The nanobody covers a surface made of the target's N-terminal loop, an adjoining strand and a stretch of helices, where hydrophobic side chains lie among charged ones. The target is a plasmid stabilization system protein from the Microgenomates group. All structures and binding effects here come from evaluating computer-built interfaces, and none is measured.

Target: MIKKFYYSSQFEKNFSKLEKNLRTEAIEELNSFAENPEQTHYRIHPLRKKFSGWFSMTISPDLLIIFKFTKADHSAVLVHNIGTHEIYLN

Starting nanobody: EVQLVESGGGLVQPGGSLRLSCAASGFTFSIYLIAWFRQAPGKEREGVSGIQTILGSTYYADSVKGRFTISSDNAKNTVYLQMNSLRPEDTAVYYCARLFLNFGRGLRTEDADYWGKGTLVTVSS

The two are predicted to dock like this:
Amino acid sequence: MIKKFYYSSQFEKNFSKLEKNLRTEAIEELNSFAENPEQTHYRIHPLRKKFSGWFSMTISPDLLIIFKFTKADHSAVLVHNIGTHEIYLN
Amino acid sequence: EVQLVESGGGLVQPGGSLRLSCAASGFTFSIYLIAWFRQAPGKEREGVSGIQTILGSTYYADSVKGRFTISSDNAKNTVYLQMNSLRPEDTAVYYCARLFLNFGRGLRTEDADYWGKGTLVTVSS
Repeated sequence: MIKKFYYSSQFEKNFSKLEKNLRTEAIEELNSFAENPEQTHYRIHPLRKKFSGWFSMTISPDLLIIFKFTKADHSAVLVHNIGTHEIYLN
Repeated sequence: EVQLVESGGGLVQPGGSLRLSCAASGFTFSIYLIAWFRQAPGKEREGVSGIQTILGSTYYADSVKGRFTISSDNAKNTVYLQMNSLRPEDTAVYYCARLFLNFGRGLRTEDADYWGKGTLVTVSS
């Protein structure tokens, strides 16, 4: 179970630019991930190369979140960014 | 800067009602949970009620269920706590807090990263 999320300033900035339906979907998926990570597992993929150690979570076909675990027991998450596949360029 | 400003506290007789307001600024309101905690003299701060602002899901402590109602006005970045059927044991300083994430039935002080200064509610017997 995830006990805590930390949101980066980059995430908050990009989240606030989204239309309401996408903001709602993103929060719903984060809540589902926190309550039952097993049920959201298929939306989560480890990233490679310069994002090694990070994960993506697919919210919709063109929207994903990049995050990492900040505790060894996976109880805390840093939510780094949200957006299209362009966010891999940073 | 993150700010949470409580208002609406006061003196009320048992059985009366008060409405507390928490005006939020300096952050993206829709990401967070906003919750009310209270602290009575000689007691630890305890969770009262919370709302996830964009989803509308709510939490109530057992001691206030059926008497208190939490709501939000997202256009005003404001959370309200309607307190009905007040009892002397509801006397406390009420604090508004911002929480990262809290699902299910619990509100814990360690999950809050910003607090208001509080508003005093006194229910005189």

Numbering runs sequentially along each chain, without an antibody scheme. Every mutation is in the nanobody, and each mutant is built from the best design so far and compared with it.

What happens with Leu55→Ile, in CDR2?

Prediction: The mutation is neutral and is not kept. Like leucine, isoleucine rests against the target's helical Ile27 and Glu28, while the nanobody's Ile54 also reaches target Lys20. Moving the branch point seems to matter little when size and hydrophobicity are preserved.

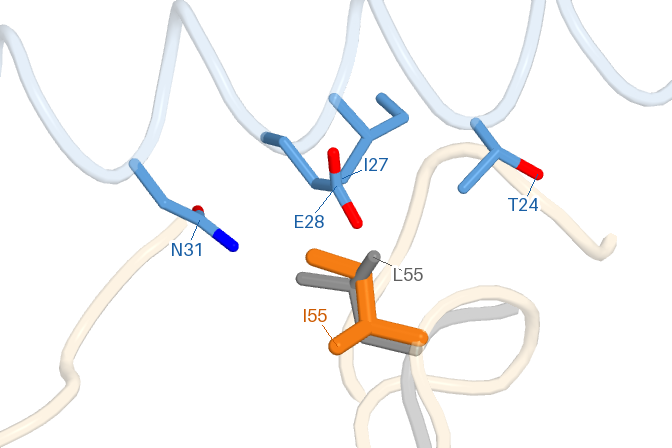
Leu55→Ile beside target Ile27 and Glu28, with the old side chain gray, the new one orange and target residues blue. Here and below, any dashes link polar atoms that lie close in one sampled model; only those that persist from model to model count as bonds in the text.

What about Leu55→Phe?

Prediction: The mutant ranks far lower. It has no reliable docked position, so its contacts cannot be read. Perhaps a broad, rigid ring does not fit where leucine meets target Ile27 and Glu28.

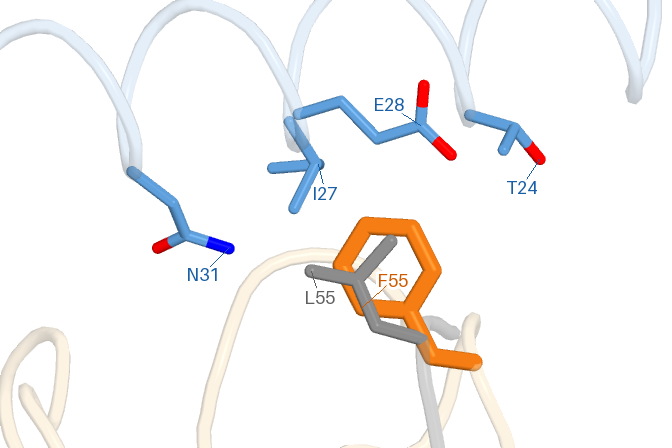
Leu55→Phe with target Thr24, Ile27 and Glu28.

How does Leu55→Lys fare alongside Phe103→Leu and Asp111→Gly in CDR3?

Prediction: Computed binding goes down. Lys55 forms a salt bridge with target Glu28 and touches Thr24, but both it and the nanobody's Ile54 lose target Ile27. Position 103 only grazes the target, and 111 makes no lasting contact, before or after. The charge pair may not repay the lost hydrophobic contact, though the mutations cannot be separated.

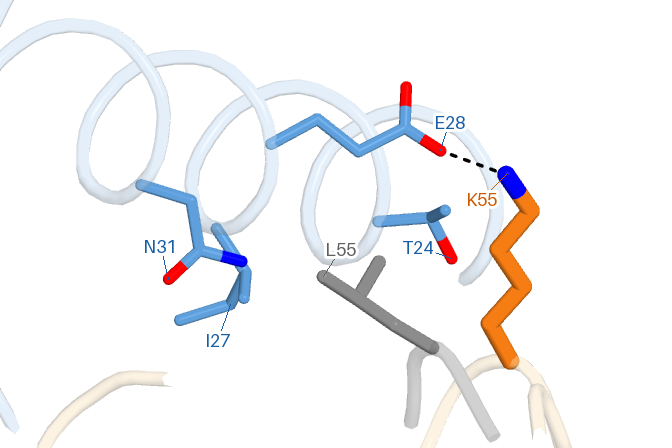
Leu55→Lys with target Thr24, Ile27 and Glu28.

What does Ile54→Glu do in CDR2?

Prediction: The modelled interface improves, and this becomes the best design so far. Isoleucine lies against target Arg23, Thr24 and Ile27. Glutamate still touches Arg23 and Ile27, adds salt bridges to Lys20 and Arg23, and hydrogen-bonds to Lys20 through its backbone. Pairing with these two positive charges is the likely benefit. The nanobody's Arg105 also gains a hydrogen bond to the backbone of target Ile2.

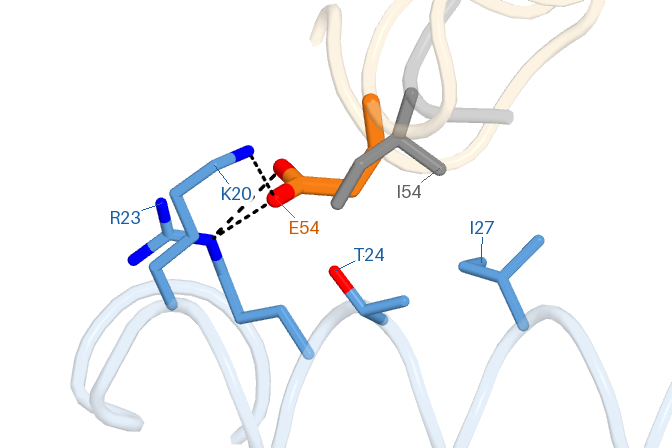
Ile54→Glu with target Lys20, Arg23 and Ile27.

Suppose we combine Ile31→Arg in CDR1 with Gln52→Arg and Glu54→Asp in CDR2?

Prediction: Binding is predicted to be much weaker, and no dependable pose emerges. Ile31 normally sits among target Tyr7, Phe11, Glu12 and Phe15, a largely aromatic site probably ill-suited to a charge. Arg52 replaces a neighbor of target Ile27, and aspartate shortens the reach toward Lys20 and Arg23. Any of these could contribute.

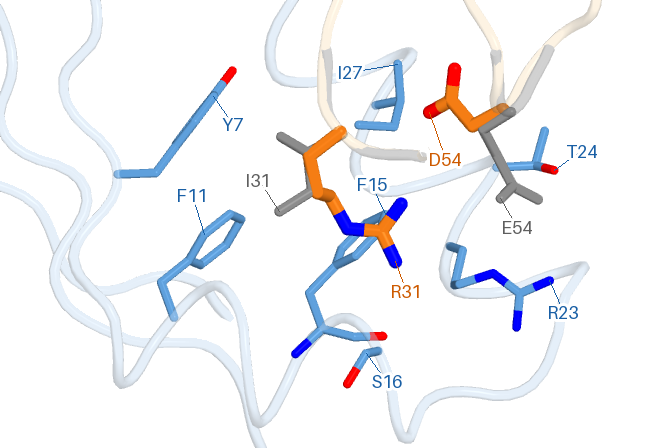
Ile31→Arg and Glu54→Asp, laid onto the earlier pose, with target Tyr7, Phe11, Phe15 and Arg23.

What follows from Tyr32→Trp, in CDR1?

Prediction: The mutation is deleterious. Tryptophan keeps contact with target Tyr7 but loses Glu12, including tyrosine's hydrogen bond to it. The nanobody's Phe100 also leaves target Tyr6 and Tyr7. Tyrosine's smaller ring and hydroxyl appear better matched to this spot.

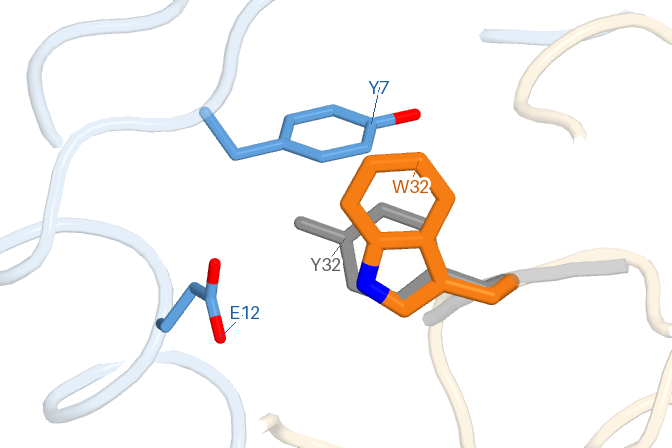
Tyr32→Trp with target Tyr7 and Glu12.

And Leu101→Met, in CDR3?

Prediction: Computed binding is essentially unchanged, so leucine stays. Where leucine just brushes target Ala34, the flexible methionine lies against Asn31, but the nanobody's Phe100 loses target Tyr7. Gain and loss may cancel.

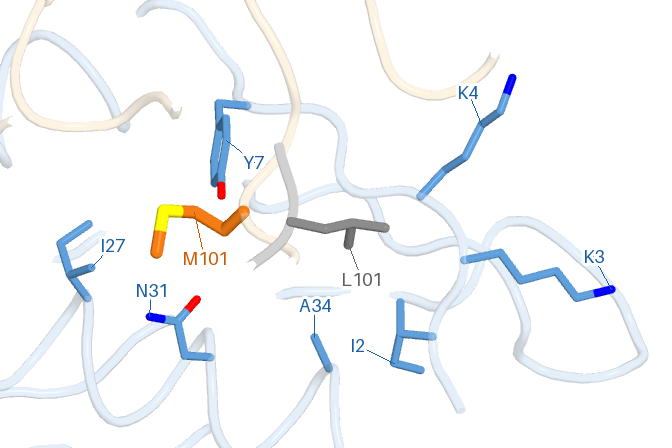
Leu101→Met with target Tyr7, Asn31 and Ala34.

What is the effect of Ile31→Thr alone?

Prediction: The modelled interface deteriorates sharply, leaving the docking uncertain. Threonine branches like isoleucine but is smaller and polar. This single mutation suggests that the site formed by target Tyr7, Phe11 and Phe15 needs a substantial hydrophobic side chain.

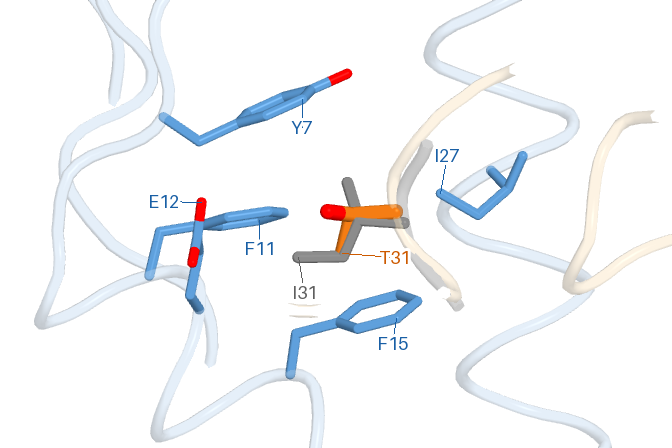
Ile31→Thr with target Tyr7, Phe11 and Phe15.

Where do Phe27→Asn and Ile31→Gly in CDR1, plus Gln52→Lys, leave us?

Prediction: This mutant ranks far lower, with no trustworthy pose. Glycine removes the side chain that fills the target's aromatic site, which could be enough. However, the nanobody also loses Phe27, which skims target Glu12, and takes on a charge at the position beside target Ile27, so the cause is not isolated.

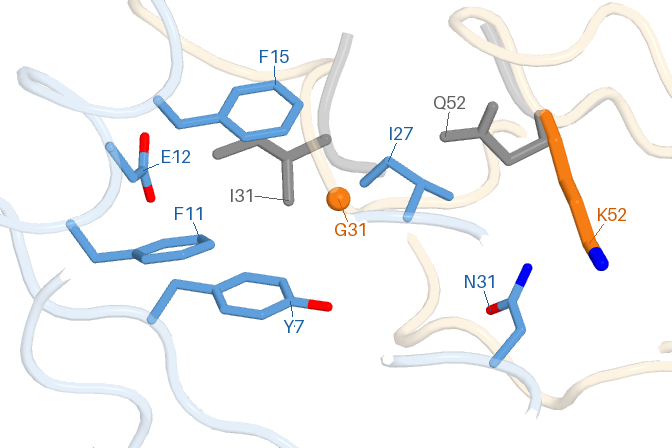
Ile31→Gly and Gln52→Lys, laid onto the earlier pose, with target Tyr7, Phe11, Phe15 and Ile27.

What if CDR3 takes Phe100→Trp, Leu101→Met and Gly104→Pro together?

Prediction: Computed binding goes up, and all three are carried forward. Phe100 covers the target from Lys4 to Tyr7. The larger tryptophan spans Ile2 to Phe5, reaches Ala34, and hydrogen-bonds to the backbone of Lys3 and, through its own backbone, to Tyr7. Met101 meets target Phe5, Asn31 and Ala34, and Pro104 settles against Glu35, which glycine hardly reaches.

Elsewhere, the nanobody's Asp113 gains a salt bridge to target Lys4, while Arg105 loses its hydrogen bond. Broader coverage plausibly helps, but the credit belongs to the group, and Met101 alone is neutral in the earlier mutant.

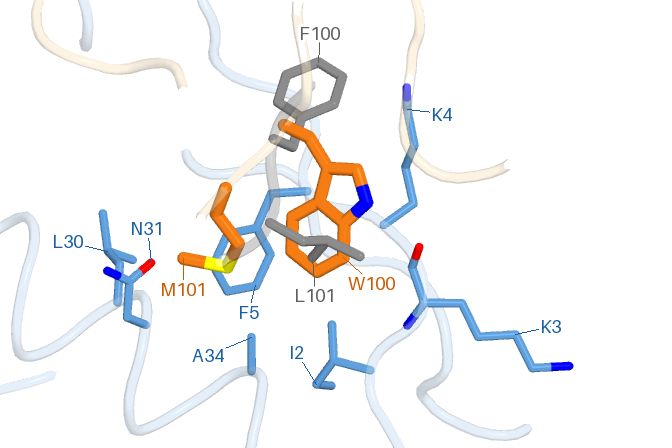
Phe100→Trp and Leu101→Met with target Ile2, Lys3, Lys4, Phe5 and Ala34.

How does Asn102→Thr, in CDR3, compare?

Prediction: It ranks about level and is not adopted. Asparagine only grazes target Asn31, whereas threonine hydrogen-bonds to it and touches Ile27. These added contacts do not explain the flat result.

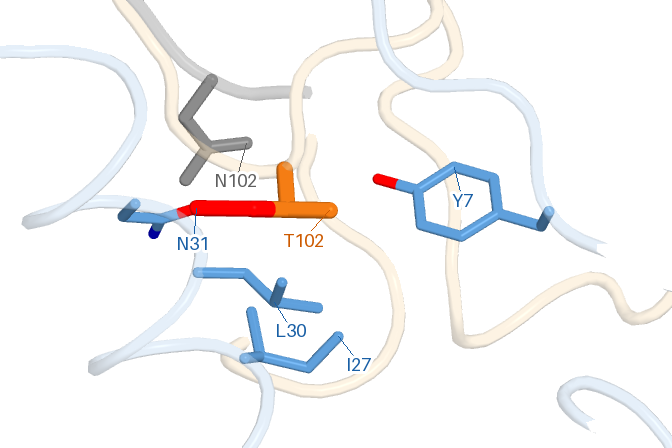
Asn102→Thr with target Ile27 and Asn31.

What comes of Leu55→Gly?

Prediction: The mutation is strongly deleterious. Leucine now lies across target Thr24, Ile27 and Glu28, and glycine retains only a faint touch on Thr24. The nanobody's Glu54 also loses its backbone hydrogen bond to target Lys20. Taken with the other substitutions here, this suggests a site for a medium-sized aliphatic side chain.

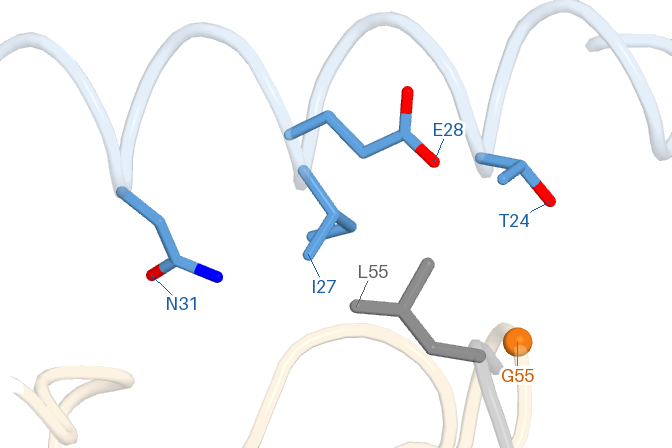
Leu55→Gly with target Thr24, Ile27 and Glu28.

How do Phe27→Tyr, Tyr32→Arg and Phe103→Tyr behave together?

Prediction: Predicted binding is much weaker, and the nanobody shifts on the target. Arg32 makes a salt bridge with target Glu12 but gives up tyrosine's contact with Tyr7. The nanobody's Tyr27 remains marginal, and Tyr103 gains target Asn31 and Ala34. Despite other new contacts, the nanobody's Thr28 loses its hydrogen bonds to target Glu12. That loss may matter, but no single mutation can be blamed.

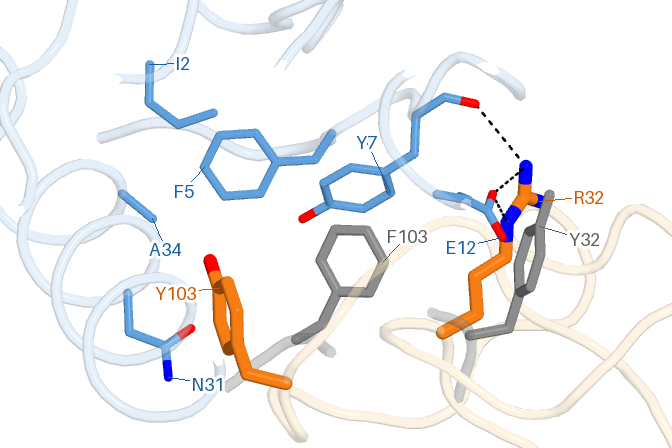
Phe103→Tyr and Tyr32→Arg, with the old binder laid onto the new pose, near target Tyr7, Glu12, Asn31 and Ala34.

What about Gln52→Asn with the reversals Trp100→Phe and Met101→Leu?

Prediction: Computed binding goes down steeply. Position 52 has little contact with target Ile27 either way. Phe100 loses target Ile2, Ala34 and both of tryptophan's hydrogen bonds, Leu101 keeps only target Phe5, and the nanobody's Asp113 parts from target Lys4. Pro104 is still present, so the result points toward the Trp100 and Met101 pair, although Asn52 may contribute.

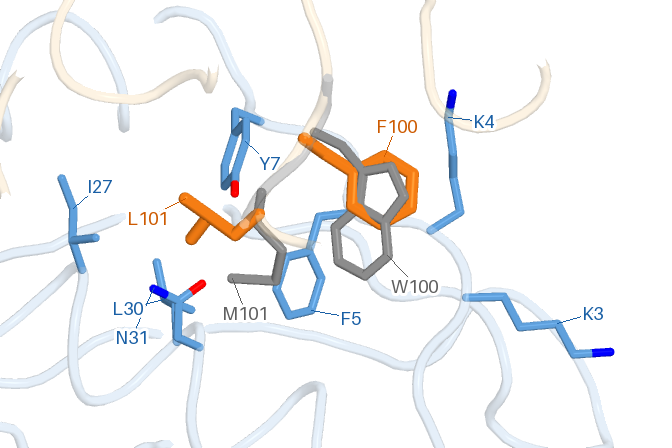
Trp100→Phe and Met101→Leu with target Lys3, Lys4, Phe5 and Asn31.

What results from Ser30→Lys, Glu54→Val and Pro104→Leu, one in each CDR?

Prediction: The mutant ranks far lower and cannot be placed with confidence. Valine cannot form glutamate's salt bridges with target Lys20 and Arg23. Lysine adds bulk and charge where serine skims target Phe15 and Ile27, and leucine replaces the rigid proline beside target Glu35. Their separate effects are unknown.

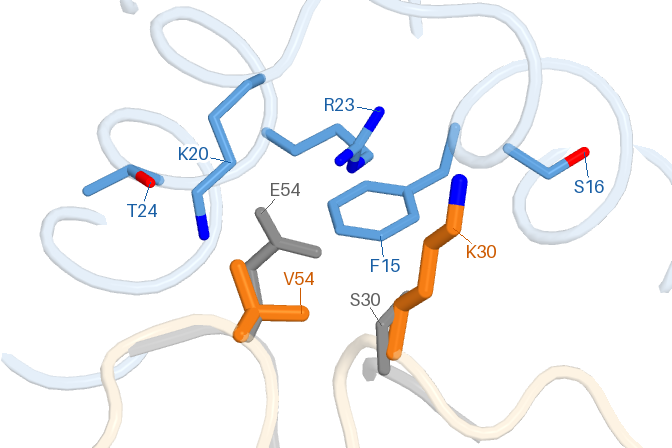
Glu54→Val and Ser30→Lys, laid onto the earlier pose, with target Phe15, Lys20 and Arg23.

What does Thr28→Asp do in CDR1?

Prediction: The modelled interface deteriorates greatly. Threonine hydrogen-bonds to target Glu12 through both side chain and backbone, while aspartate merely brushes Glu12, Phe15 and Ser16. Repulsion between the two carboxylates is a likely cause. Farther away, the nanobody's Glu54 and Trp100 lose backbone hydrogen bonds, and Asp113 loses its salt bridge.

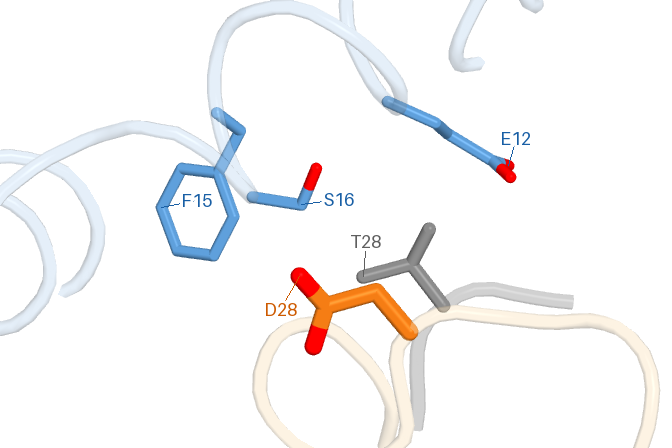
Thr28→Asp with target Glu12, Phe15 and Ser16.

And what of Leu33→Pro, in CDR1?

Prediction: The mutation is beneficial and is kept. Neither side chain makes steady contact with the target. The nanobody's Tyr32 and Asn102 gain contact with target Glu12 and Asn31 respectively, while Trp100 loses its hydrogen bond to target Tyr7. Proline may steady the loop, but the contacts alone do not explain the gain.

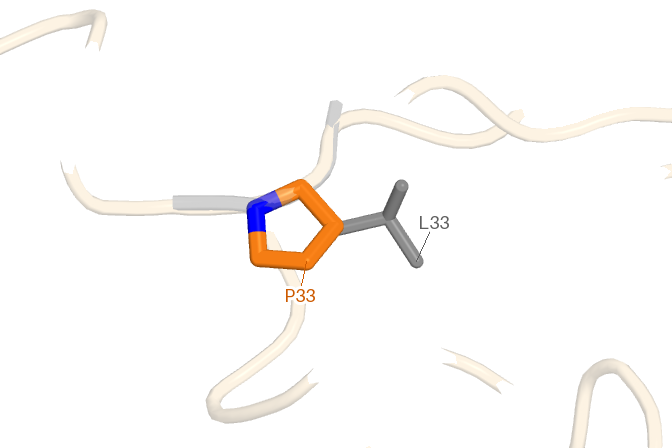
Leu33→Pro, with no target residue near enough to be drawn.

The best design overall carries Leu33→Pro, Ile54→Glu, Phe100→Trp, Leu101→Met and Gly104→Pro. It ranks far higher than the starting nanobody, and its interface is predicted with confidence.

Final nanobody: EVQLVESGGGLVQPGGSLRLSCAASGFTFSIYPIAWFRQAPGKEREGVSGIQTELGSTYYADSVKGRFTISSDNAKNTVYLQMNSLRPEDTAVYYCARLWMNFPRGLRTEDADYWGKGTLVTVSS

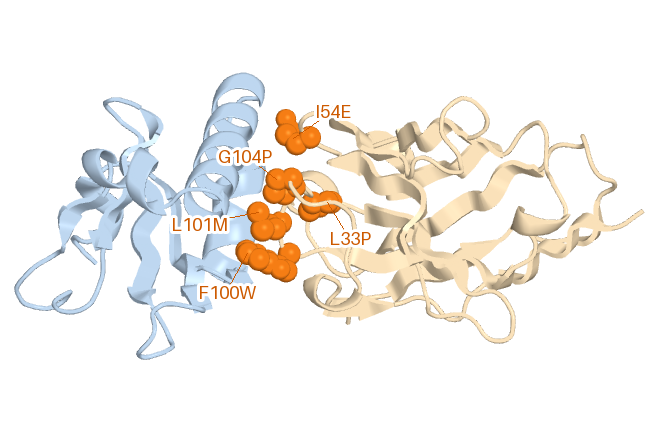
The final complex, with the target pale blue, the nanobody pale orange and side chains that differ from the start as orange spheres.

So what does this target want? In CDR1, the predictions favor hydrophobic Ile31 against target Tyr7, Phe11 and Phe15, with Thr28 and Tyr32 donating hydrogen bonds to target Glu12. Proline is favored at 33, apparently indirectly. In CDR2, they favor glutamate at 54, facing target Lys20 and Arg23, and leucine or isoleucine at 55, over target Ile27 and Glu28. In CDR3, they favor Trp100, Met101 and Pro104 as a set, with the large indole covering the target's N-terminal residues and the nanobody's Asp113 pairing with target Lys4.

They argue against an acid at 28, a small or polar residue at 31, tryptophan at 32, and phenylalanine or glycine at 55. An added salt bridge or hydrogen bond does not by itself ensure stronger predicted binding, especially when existing contacts are given up for it.